# Nanobody design review: a PAAR repeat-containing protein

The target is a PAAR repeat-containing protein from Massilia.

Target sequence, possibly a single domain: MRRHHITLGARTTADGVVTSASSAMSIDGARIALEGDEVSCHGCGATGAIVCTGPRTPERHDGRLVALENDLCACNCATPPRLLPIQRVRYQTVAQDAA

Starting nanobody, numbered sequentially along the chain: EVQLLESGGGEVQPGGSLRLSCAASGFAFEGHEIPWYRQAPGKQREWVSEIGPGGEIHYAESVKGRFTISRDNAKNTLYLQMSSLRAEDTAVYYCAKDNDNQLGNDPEHWGQGTLVTVKP

The predicted pose of the binder on its target:
Amino acid sequence: MRRHHITLGARTTADGVVTSASSAMSIDGARIALEGDEVSCHGCGATGAIVCTGPRTPERHDGRLVALENDLCACNCATPPRLLPIQRVRYQTVAQDAA
Amino acid sequence: EVQLLESGGGEVQPGGSLRLSCAASGFAFEGHEIPWYRQAPGKQREWVSEIGPGGEIHYAESVKGRFTISRDNAKNTLYLQMSSLRAEDTAVYYCAKDNDNQLGNDPEHWGQGTLVTVKP
């Protein structure tokens, strides 16, 4: 299963937008986002942060995990929104389940 | 040992053309996705283009229509034909070996780079 990299400007399932991206790499002028980068969440009106979850290769930039498709926005929503990629060129291949 | 060696960089006028080469060794070249990246001083390293083992090609929007990527598996060489060059294309250009398909396409090894300068 492919999990695409999240960049500045990526949306969430609650119409949020990734508003910071702290990595040293970019795709089409948008920096790759890392765990802890900010998300403006329209669903609850709060500023959230990226929380990395689920299977991955633990790629790090400056000690922080790279954010991937379906990582979470930690905000005030009862169900944390998931991050949606805007590019489909760069990705990790991960296992869908452990068994 | 994996080796990647870029060449073909140089100085060129705006609107000019250059052809970059990446000579690869130490891995099964034809089985890997091979991207080009570039980095201008003080900027992020930017993905430019890639060509997959099945021949699938992708370009960054900023170079689409001006750059052409290709590979010659018999020579273990990746090419980037650049045309209609602009000042914003000035950078050190790198080829990279991505991970195999078991780990995705994150870059694992980098070449030394070749400098492209587009002068006014």

Every structure and outcome here is a computed prediction, and none rests on a binding measurement.

## CDR3 beside target Arg90 and Tyr91

Step 1 gives the starting nanobody, the first parent, asparagine in place of Gly54, lysine in place of Gly104 and threonine in place of Asn105. It ranks worse. The parent's Asn105, in CDR3, lies against target Arg90 and Tyr91 and hydrogen-bonds along Val89 to Tyr91, while the glycines contribute little contact. The variant has no reliable pose, so its own contacts are unknown.

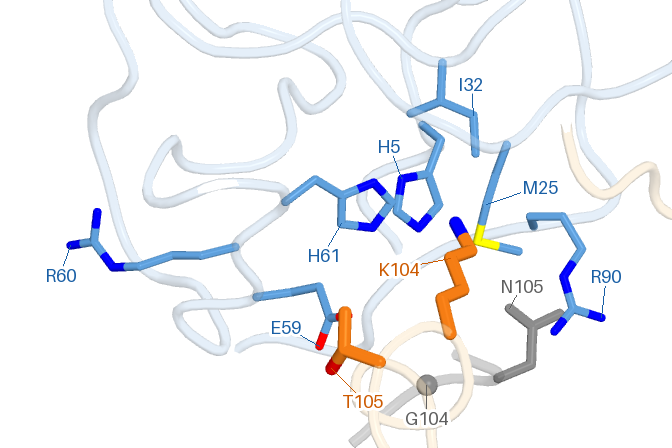
Thr105 and Lys104 overlaid on the parent's pose near target Glu59, His61 and Arg90, with old side chains gray, new ones orange and target residues blue. Only one of the repeated predictions is pictured each time, with dashes for its possible hydrogen bonds; the description keeps to bonds found in a majority of the models.

Step 2, with glutamate in place of Asp98, histidine in place of Leu103 and alanine in place of Asp106, is expected to hurt. Asp98 forms a salt bridge with target Arg90, and Asp106 hydrogen-bonds to target His5 and Gln92. A longer acid may misalign the bridge, and alanine has no polar side chain, but the variant cannot be placed well enough to check.

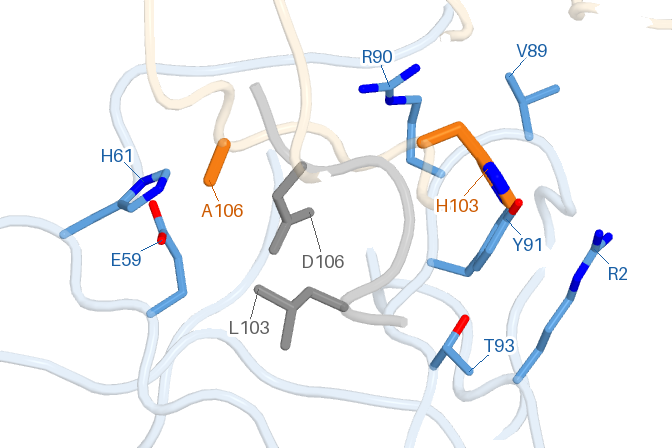
Ala106 and His103 on the parent's pose, with target Glu59, Arg90 and Thr93.

Step 3 pairs asparagine in place of Gly54 with threonine in place of Asn105, and is predicted to be harmful. Again no dependable pose emerges, so the lysine of step 1 is not needed for a setback. Threonine may fail to reach the target backbone as Asn105 does, although an effect of Asn54 cannot be excluded.

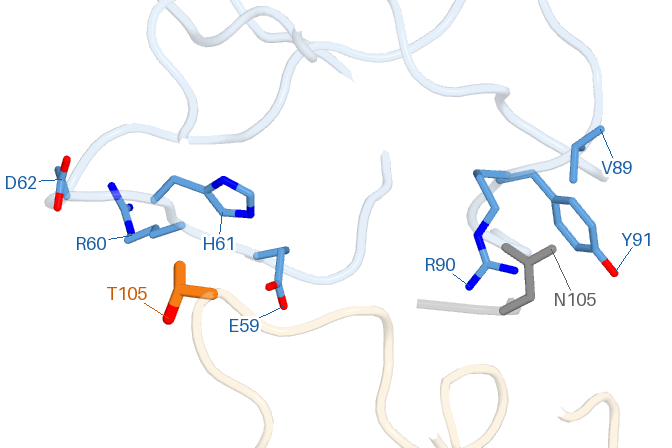
Thr105 on the parent's pose, with target Val89, Arg90 and Tyr91.

Step 4 puts serine in place of Asn105 and leucine in place of Asp106, and ranks worse. Serine is shorter than the amide that reaches target Val89 and Tyr91, and leucine cannot reproduce the hydrogen bonds to target His5 and Gln92. CDR3 may lose its polar anchoring, though the new geometry is uncertain.

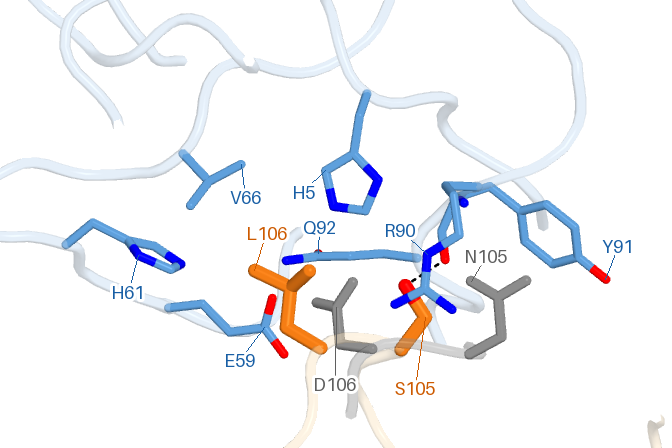
Leu106 and Ser105 with target His5, Arg90, Tyr91 and Gln92.

## The acids facing target Arg90

In step 5, asparagine in place of Asp98 and tyrosine in place of Asn105 are together expected to hurt. The first mutation removes a charge paired with target Arg90, and the second sets a bulky ring where a small amide meets the target backbone. Either could explain why the variant finds no settled position.

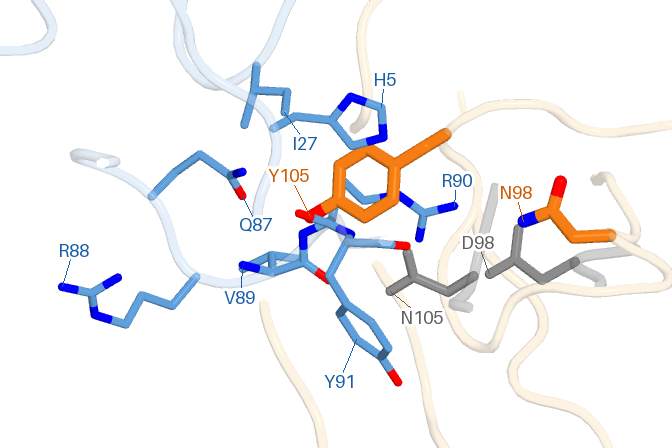
Tyr105 and Asn98 on the parent's pose, with target Val89, Arg90 and Tyr91.

Step 6 combines alanine in place of Glu50, threonine in place of Leu103 and tyrosine in place of Pro107, a set predicted to be harmful. Glu50, in CDR2, rests on target Val89 and forms a salt bridge with Arg90, whereas Leu103 and Pro107 only graze the target. Losing the bridge is a plausible cause, as is crowding by tyrosine, but no trustworthy pose distinguishes them.

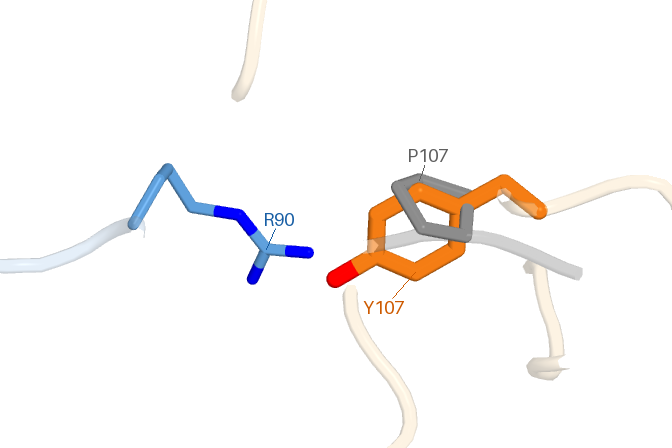
Tyr107 on the parent's pose, with target Arg90.

Step 7 carries serine in place of Asp98, histidine in place of Asn105 and tyrosine in place of Asp106, and ranks worse. All the replaced side chains make polar contacts, reaching target Arg90, the neighboring backbone, His5 and Gln92. The variant's placement is unresolved, perhaps because so much of that network changes at once.

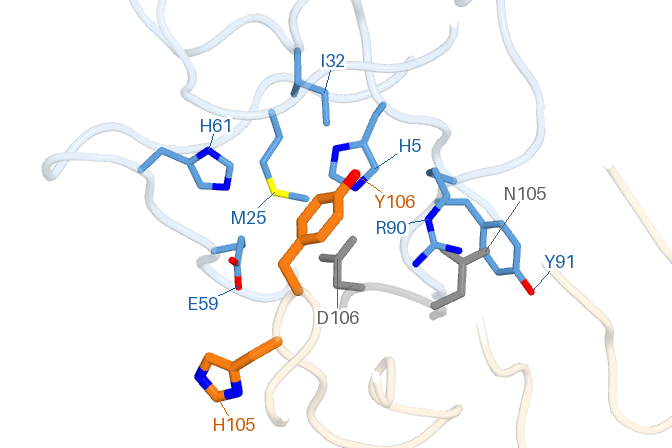
Tyr106 and His105 on the parent's pose, with target His5, Arg90 and Tyr91.

## The CDR1 edge and the middle of CDR3

Step 8, with serine in place of Pro35, glycine in place of Gln102 and histidine in place of Asn105, is expected to hurt. Pro35 only brushes target Arg90, as Gln102 does target Thr93, so the main contacts at stake belong to Asn105. A poorly fitting ring or a looser backbone could be responsible, with no clear pose to settle it.

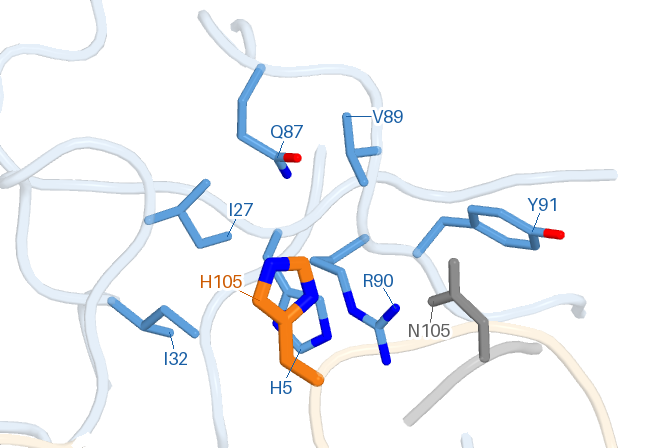
His105 on the parent's pose, with target Val89, Arg90 and Tyr91.

Step 9 introduces leucine in place of Glu33 and arginine in place of Asp106, and is predicted to be harmful. Glu33 hardly meets target Tyr91. Asp106 sits near the like charge of target Glu59, so reversing it looks attractive, yet no convincing complex results. Its hydrogen bonds to target His5 and Gln92 may matter more than that repulsion.

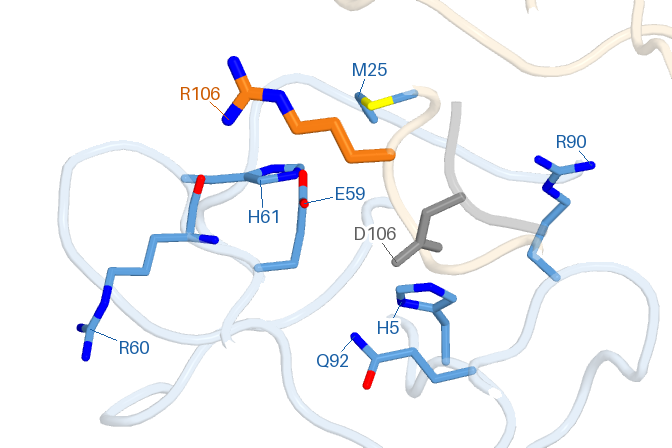
Arg106 on the parent's pose, with target His5, Glu59 and Gln92.

Step 10 combines aspartate in place of Gln102, lysine in place of Gly104 and threonine in place of Asn105. It ranks far better and becomes the parent, carrying all three mutations forward. The pose shifts, and CDR3 engages the target loop around Asp62. Where Gln102 only skims target Thr93, Asp102 lies against target Arg60 and Asp62 and hydrogen-bonds to the backbone of Asp62 and Gly63, a role that suits a short carboxylate.

Position 105 leaves the target's Val89 to Tyr91 stretch, and its threonine settles against target Ala24, Met25 and Asp62, hydrogen-bonding to the last. Lys104 makes only glancing contact with that aspartate. Elsewhere, binder Glu56 gains a hydrogen bond to target Thr93, and binder Arg45 trades a backbone bond with target Ala24 for packing against Met25. Step 1 also contains Lys104 and Thr105, which suggests that Asp102 matters, but its extra Asn54 prevents a clean attribution.

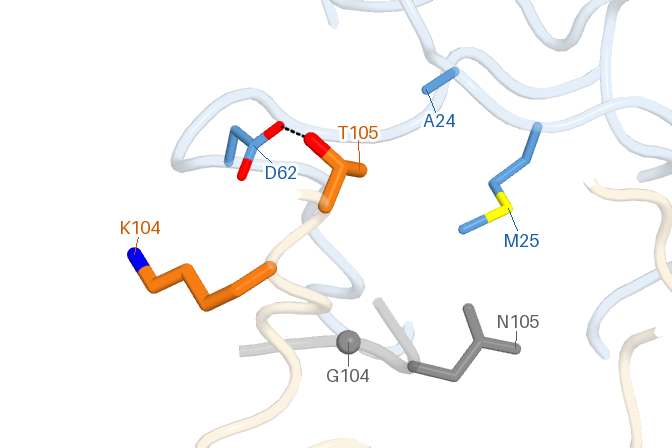
Thr105 and Lys104 with target Ala24, Met25 and Asp62, the old binder overlaid on the new pose.

## CDR2, CDR3 and the target loop from Arg60 to Gly63

Step 11 puts glutamine in place of Asp100 and glycine in place of Asp102, and is expected to hurt badly. Asp100 has no consistent target contact, while Asp102 holds the backbone of target Asp62 and Gly63. Removing that carboxylate is the likelier reason the variant lacks a reliable pose.

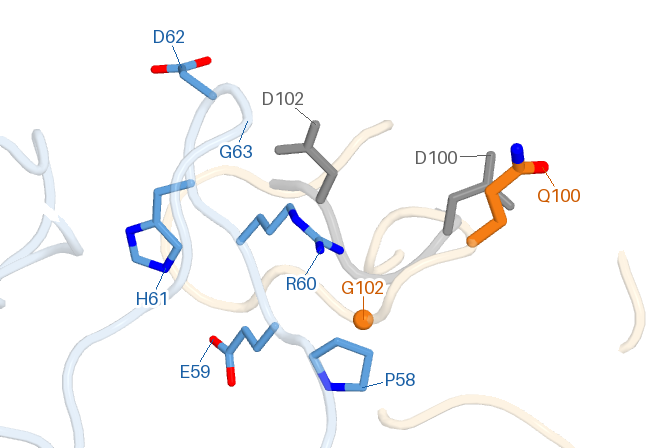
Gly102 and Gln100 on the parent's pose, with target Arg60, Asp62 and Gly63.

Step 12, with arginine in place of Glu50, asparagine in place of Pro53 and glutamate in place of Asp102, ranks far worse. Arginine sets a positive charge where Glu50 pairs with target Arg90, and glutamate may overshoot the backbone that Asp102 reaches. Pro53 is marginal, just meeting target Thr57. With the complex poorly defined, both explanations remain inferences.

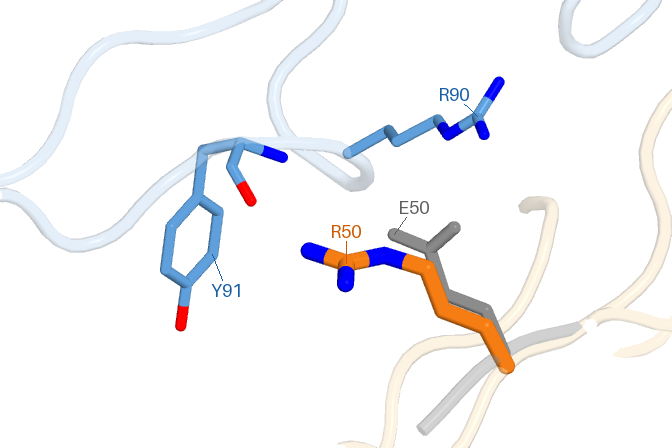
Arg50 on the parent's pose, with target Arg90 and Tyr91.

In step 13, histidine in place of Glu50, valine in place of Pro53 and aspartate in place of Asn101 are predicted to be very harmful. Asp102 stays, but target Arg90 again loses an acidic partner. A new charge also arrives where Asn101 pairs its backbone with that of target Arg60. No firm pose shows which matters more.

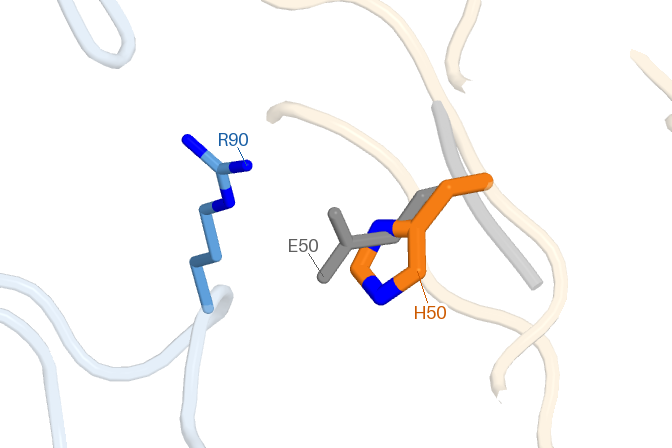
His50 on the parent's pose, with target Arg90.

Step 14 brings leucine in place of Glu50, phenylalanine in place of Tyr59 and isoleucine in place of Asn101, and ranks far worse. Leucine cannot form the salt bridge to target Arg90, and branched isoleucine may distort the backbone facing target Arg60. Tyr59 scarcely reaches target Val89, making it a weaker suspect, though the variant's contacts cannot be established.

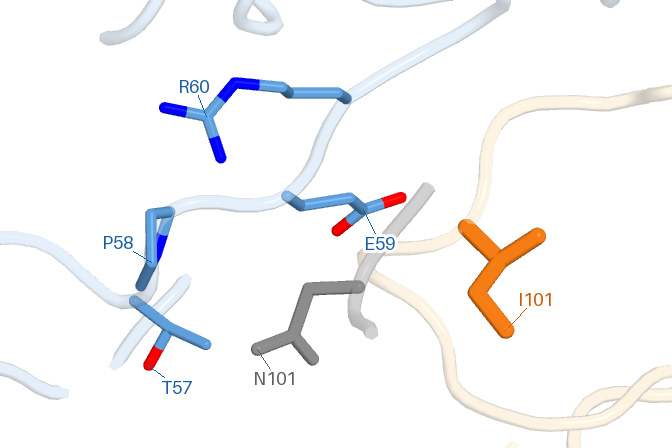
Ile101 on the parent's pose, with target Thr57 through Arg60.

Step 15 has aspartate in place of Asn101 and glycine in place of Lys104, and is expected to hurt greatly. Position 101 loses its backbone hydrogen bond to target Arg60, while Gly104, like the lysine, touches the target only lightly. The neighbors change too: binder Leu103 loses its backbone bond to target Asp62 and its packing against His61, and binder Asp102 now sits close to the like charge of target Asp62. Adding an acid while removing a base plausibly makes CDR3 too negative for a target loop bearing Glu59 and Asp62.

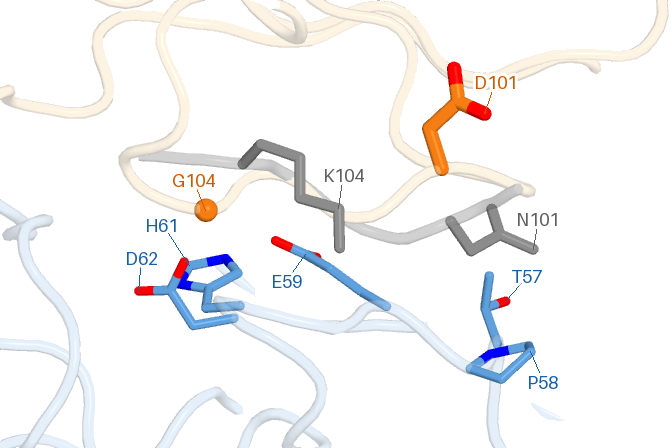
Asp101 and Gly104 with target Glu59, His61 and Asp62.

Step 16 sets phenylalanine in place of His58, serine in place of Asn101 and glutamine in place of Leu103, a combination predicted to be strongly harmful. His58 leans on target Tyr91. Leu103 nestles against target Met25 and His61 while its backbone pairs with Arg60 and Asp62. Polar glutamine may suit that spot poorly, but without a credible pose the other mutations remain equally open to suspicion.

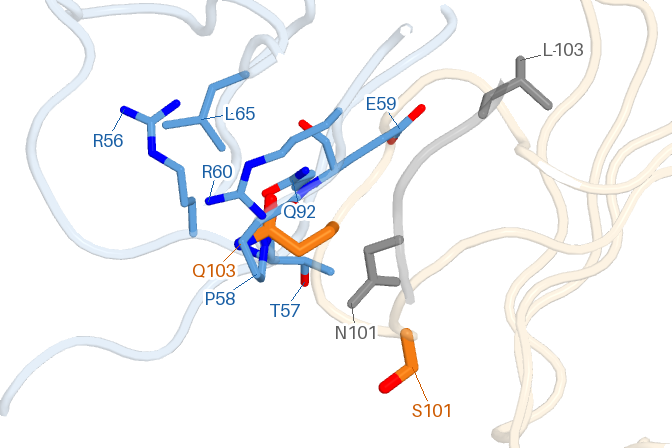
Gln103 and Ser101 on the parent's pose, with target Pro58, Glu59 and Arg60.

Step 17, with aspartate in place of Tyr59, valine in place of Asn101 and proline in place of Asp102, ranks far worse. Proline removes the carboxylate bonded to target Asp62 and Gly63, and both it and valine restrict the backbone beside target Arg60. The modelled placement is uncertain, but CDR3 may no longer be able to follow the target loop.

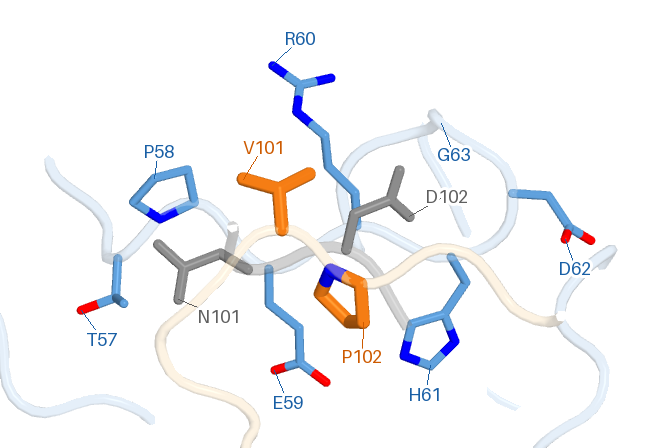
Pro102 and Val101 with target Arg60, Asp62 and Gly63.

Step 18 puts methionine in place of His58 and glycine in place of Asn101. The pair is predicted to be helpful, and both are kept. Flexible Met58 retains the contact with target Tyr91 and extends to Arg90, while binder Glu50 stops packing against that arginine but keeps its salt bridge. Gly101 preserves the backbone bond to target Arg60, which therefore needs no side chain. The gain could come from broader packing, an easier CDR3 turn or both.

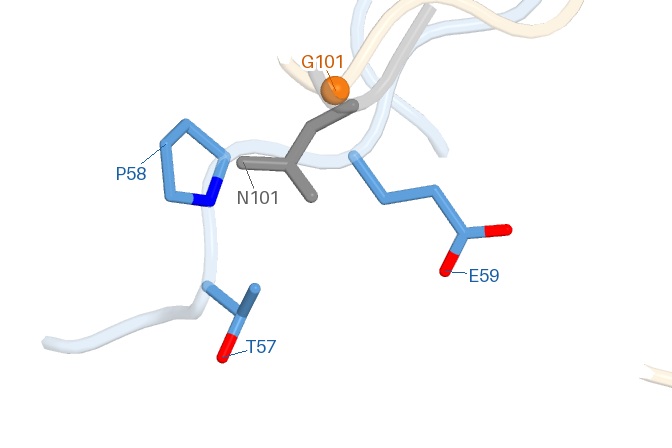
Gly101 with target Thr57, Pro58 and Glu59.

## The whole interface

The best design is that of step 18, which ranks far better than the start and has a confidently predicted interface. It differs from the start by Met58, Gly101, Asp102, Lys104 and Thr105.

Its sequence: EVQLLESGGGEVQPGGSLRLSCAASGFAFEGHEIPWYRQAPGKQREWVSEIGPGGEIMYAESVKGRFTISRDNAKNTLYLQMSSLRAEDTAVYYCAKDNDGDLKTDPEHWGQGTLVTVKP

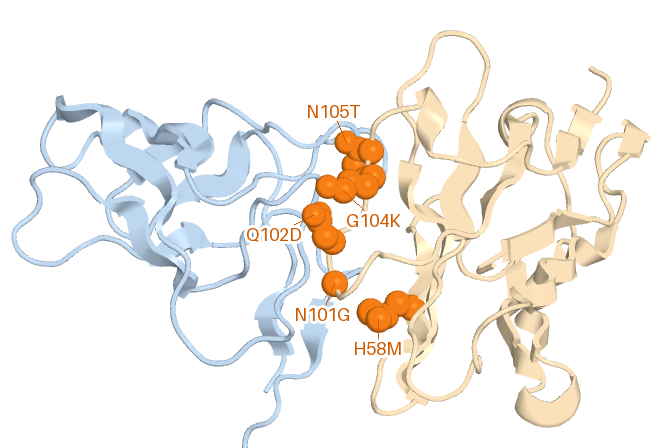
The final complex, with the target pale blue, the binder pale orange and side chains that differ from the start as orange spheres.

The predictions favor a binder that holds both the target's Arg90 region and its Arg60 to Gly63 loop. At the first, they favor glutamate at binder position 50 for the salt bridge and a flexible nonpolar side chain such as methionine at 58, with Glu56 reaching target Tyr91 and Thr93. Along the loop, they favor glycine at 101, a short acid at 102, leucine at 103 and threonine at 105, with lysine at 104 perhaps balancing charge. These preferences come from combined mutations, so none is established alone.

The binder's framework, untested by mutation, carries the rest of the modelled interface. Tyr37, Arg45 and Trp110 cover target Met25, Arg45 and Trp47 pair with the backbone of target Ser26, and Glu61 and Ser62 hydrogen-bond to target Asp28. Trp47 also lies against target Ile27, Val89 and Arg90.

The predictions disfavor combinations that remove the acid at 50, replace Asp102, put a branched residue at 101 or a polar one at 103, or make CDR3 more negative beside target Glu59 and Asp62.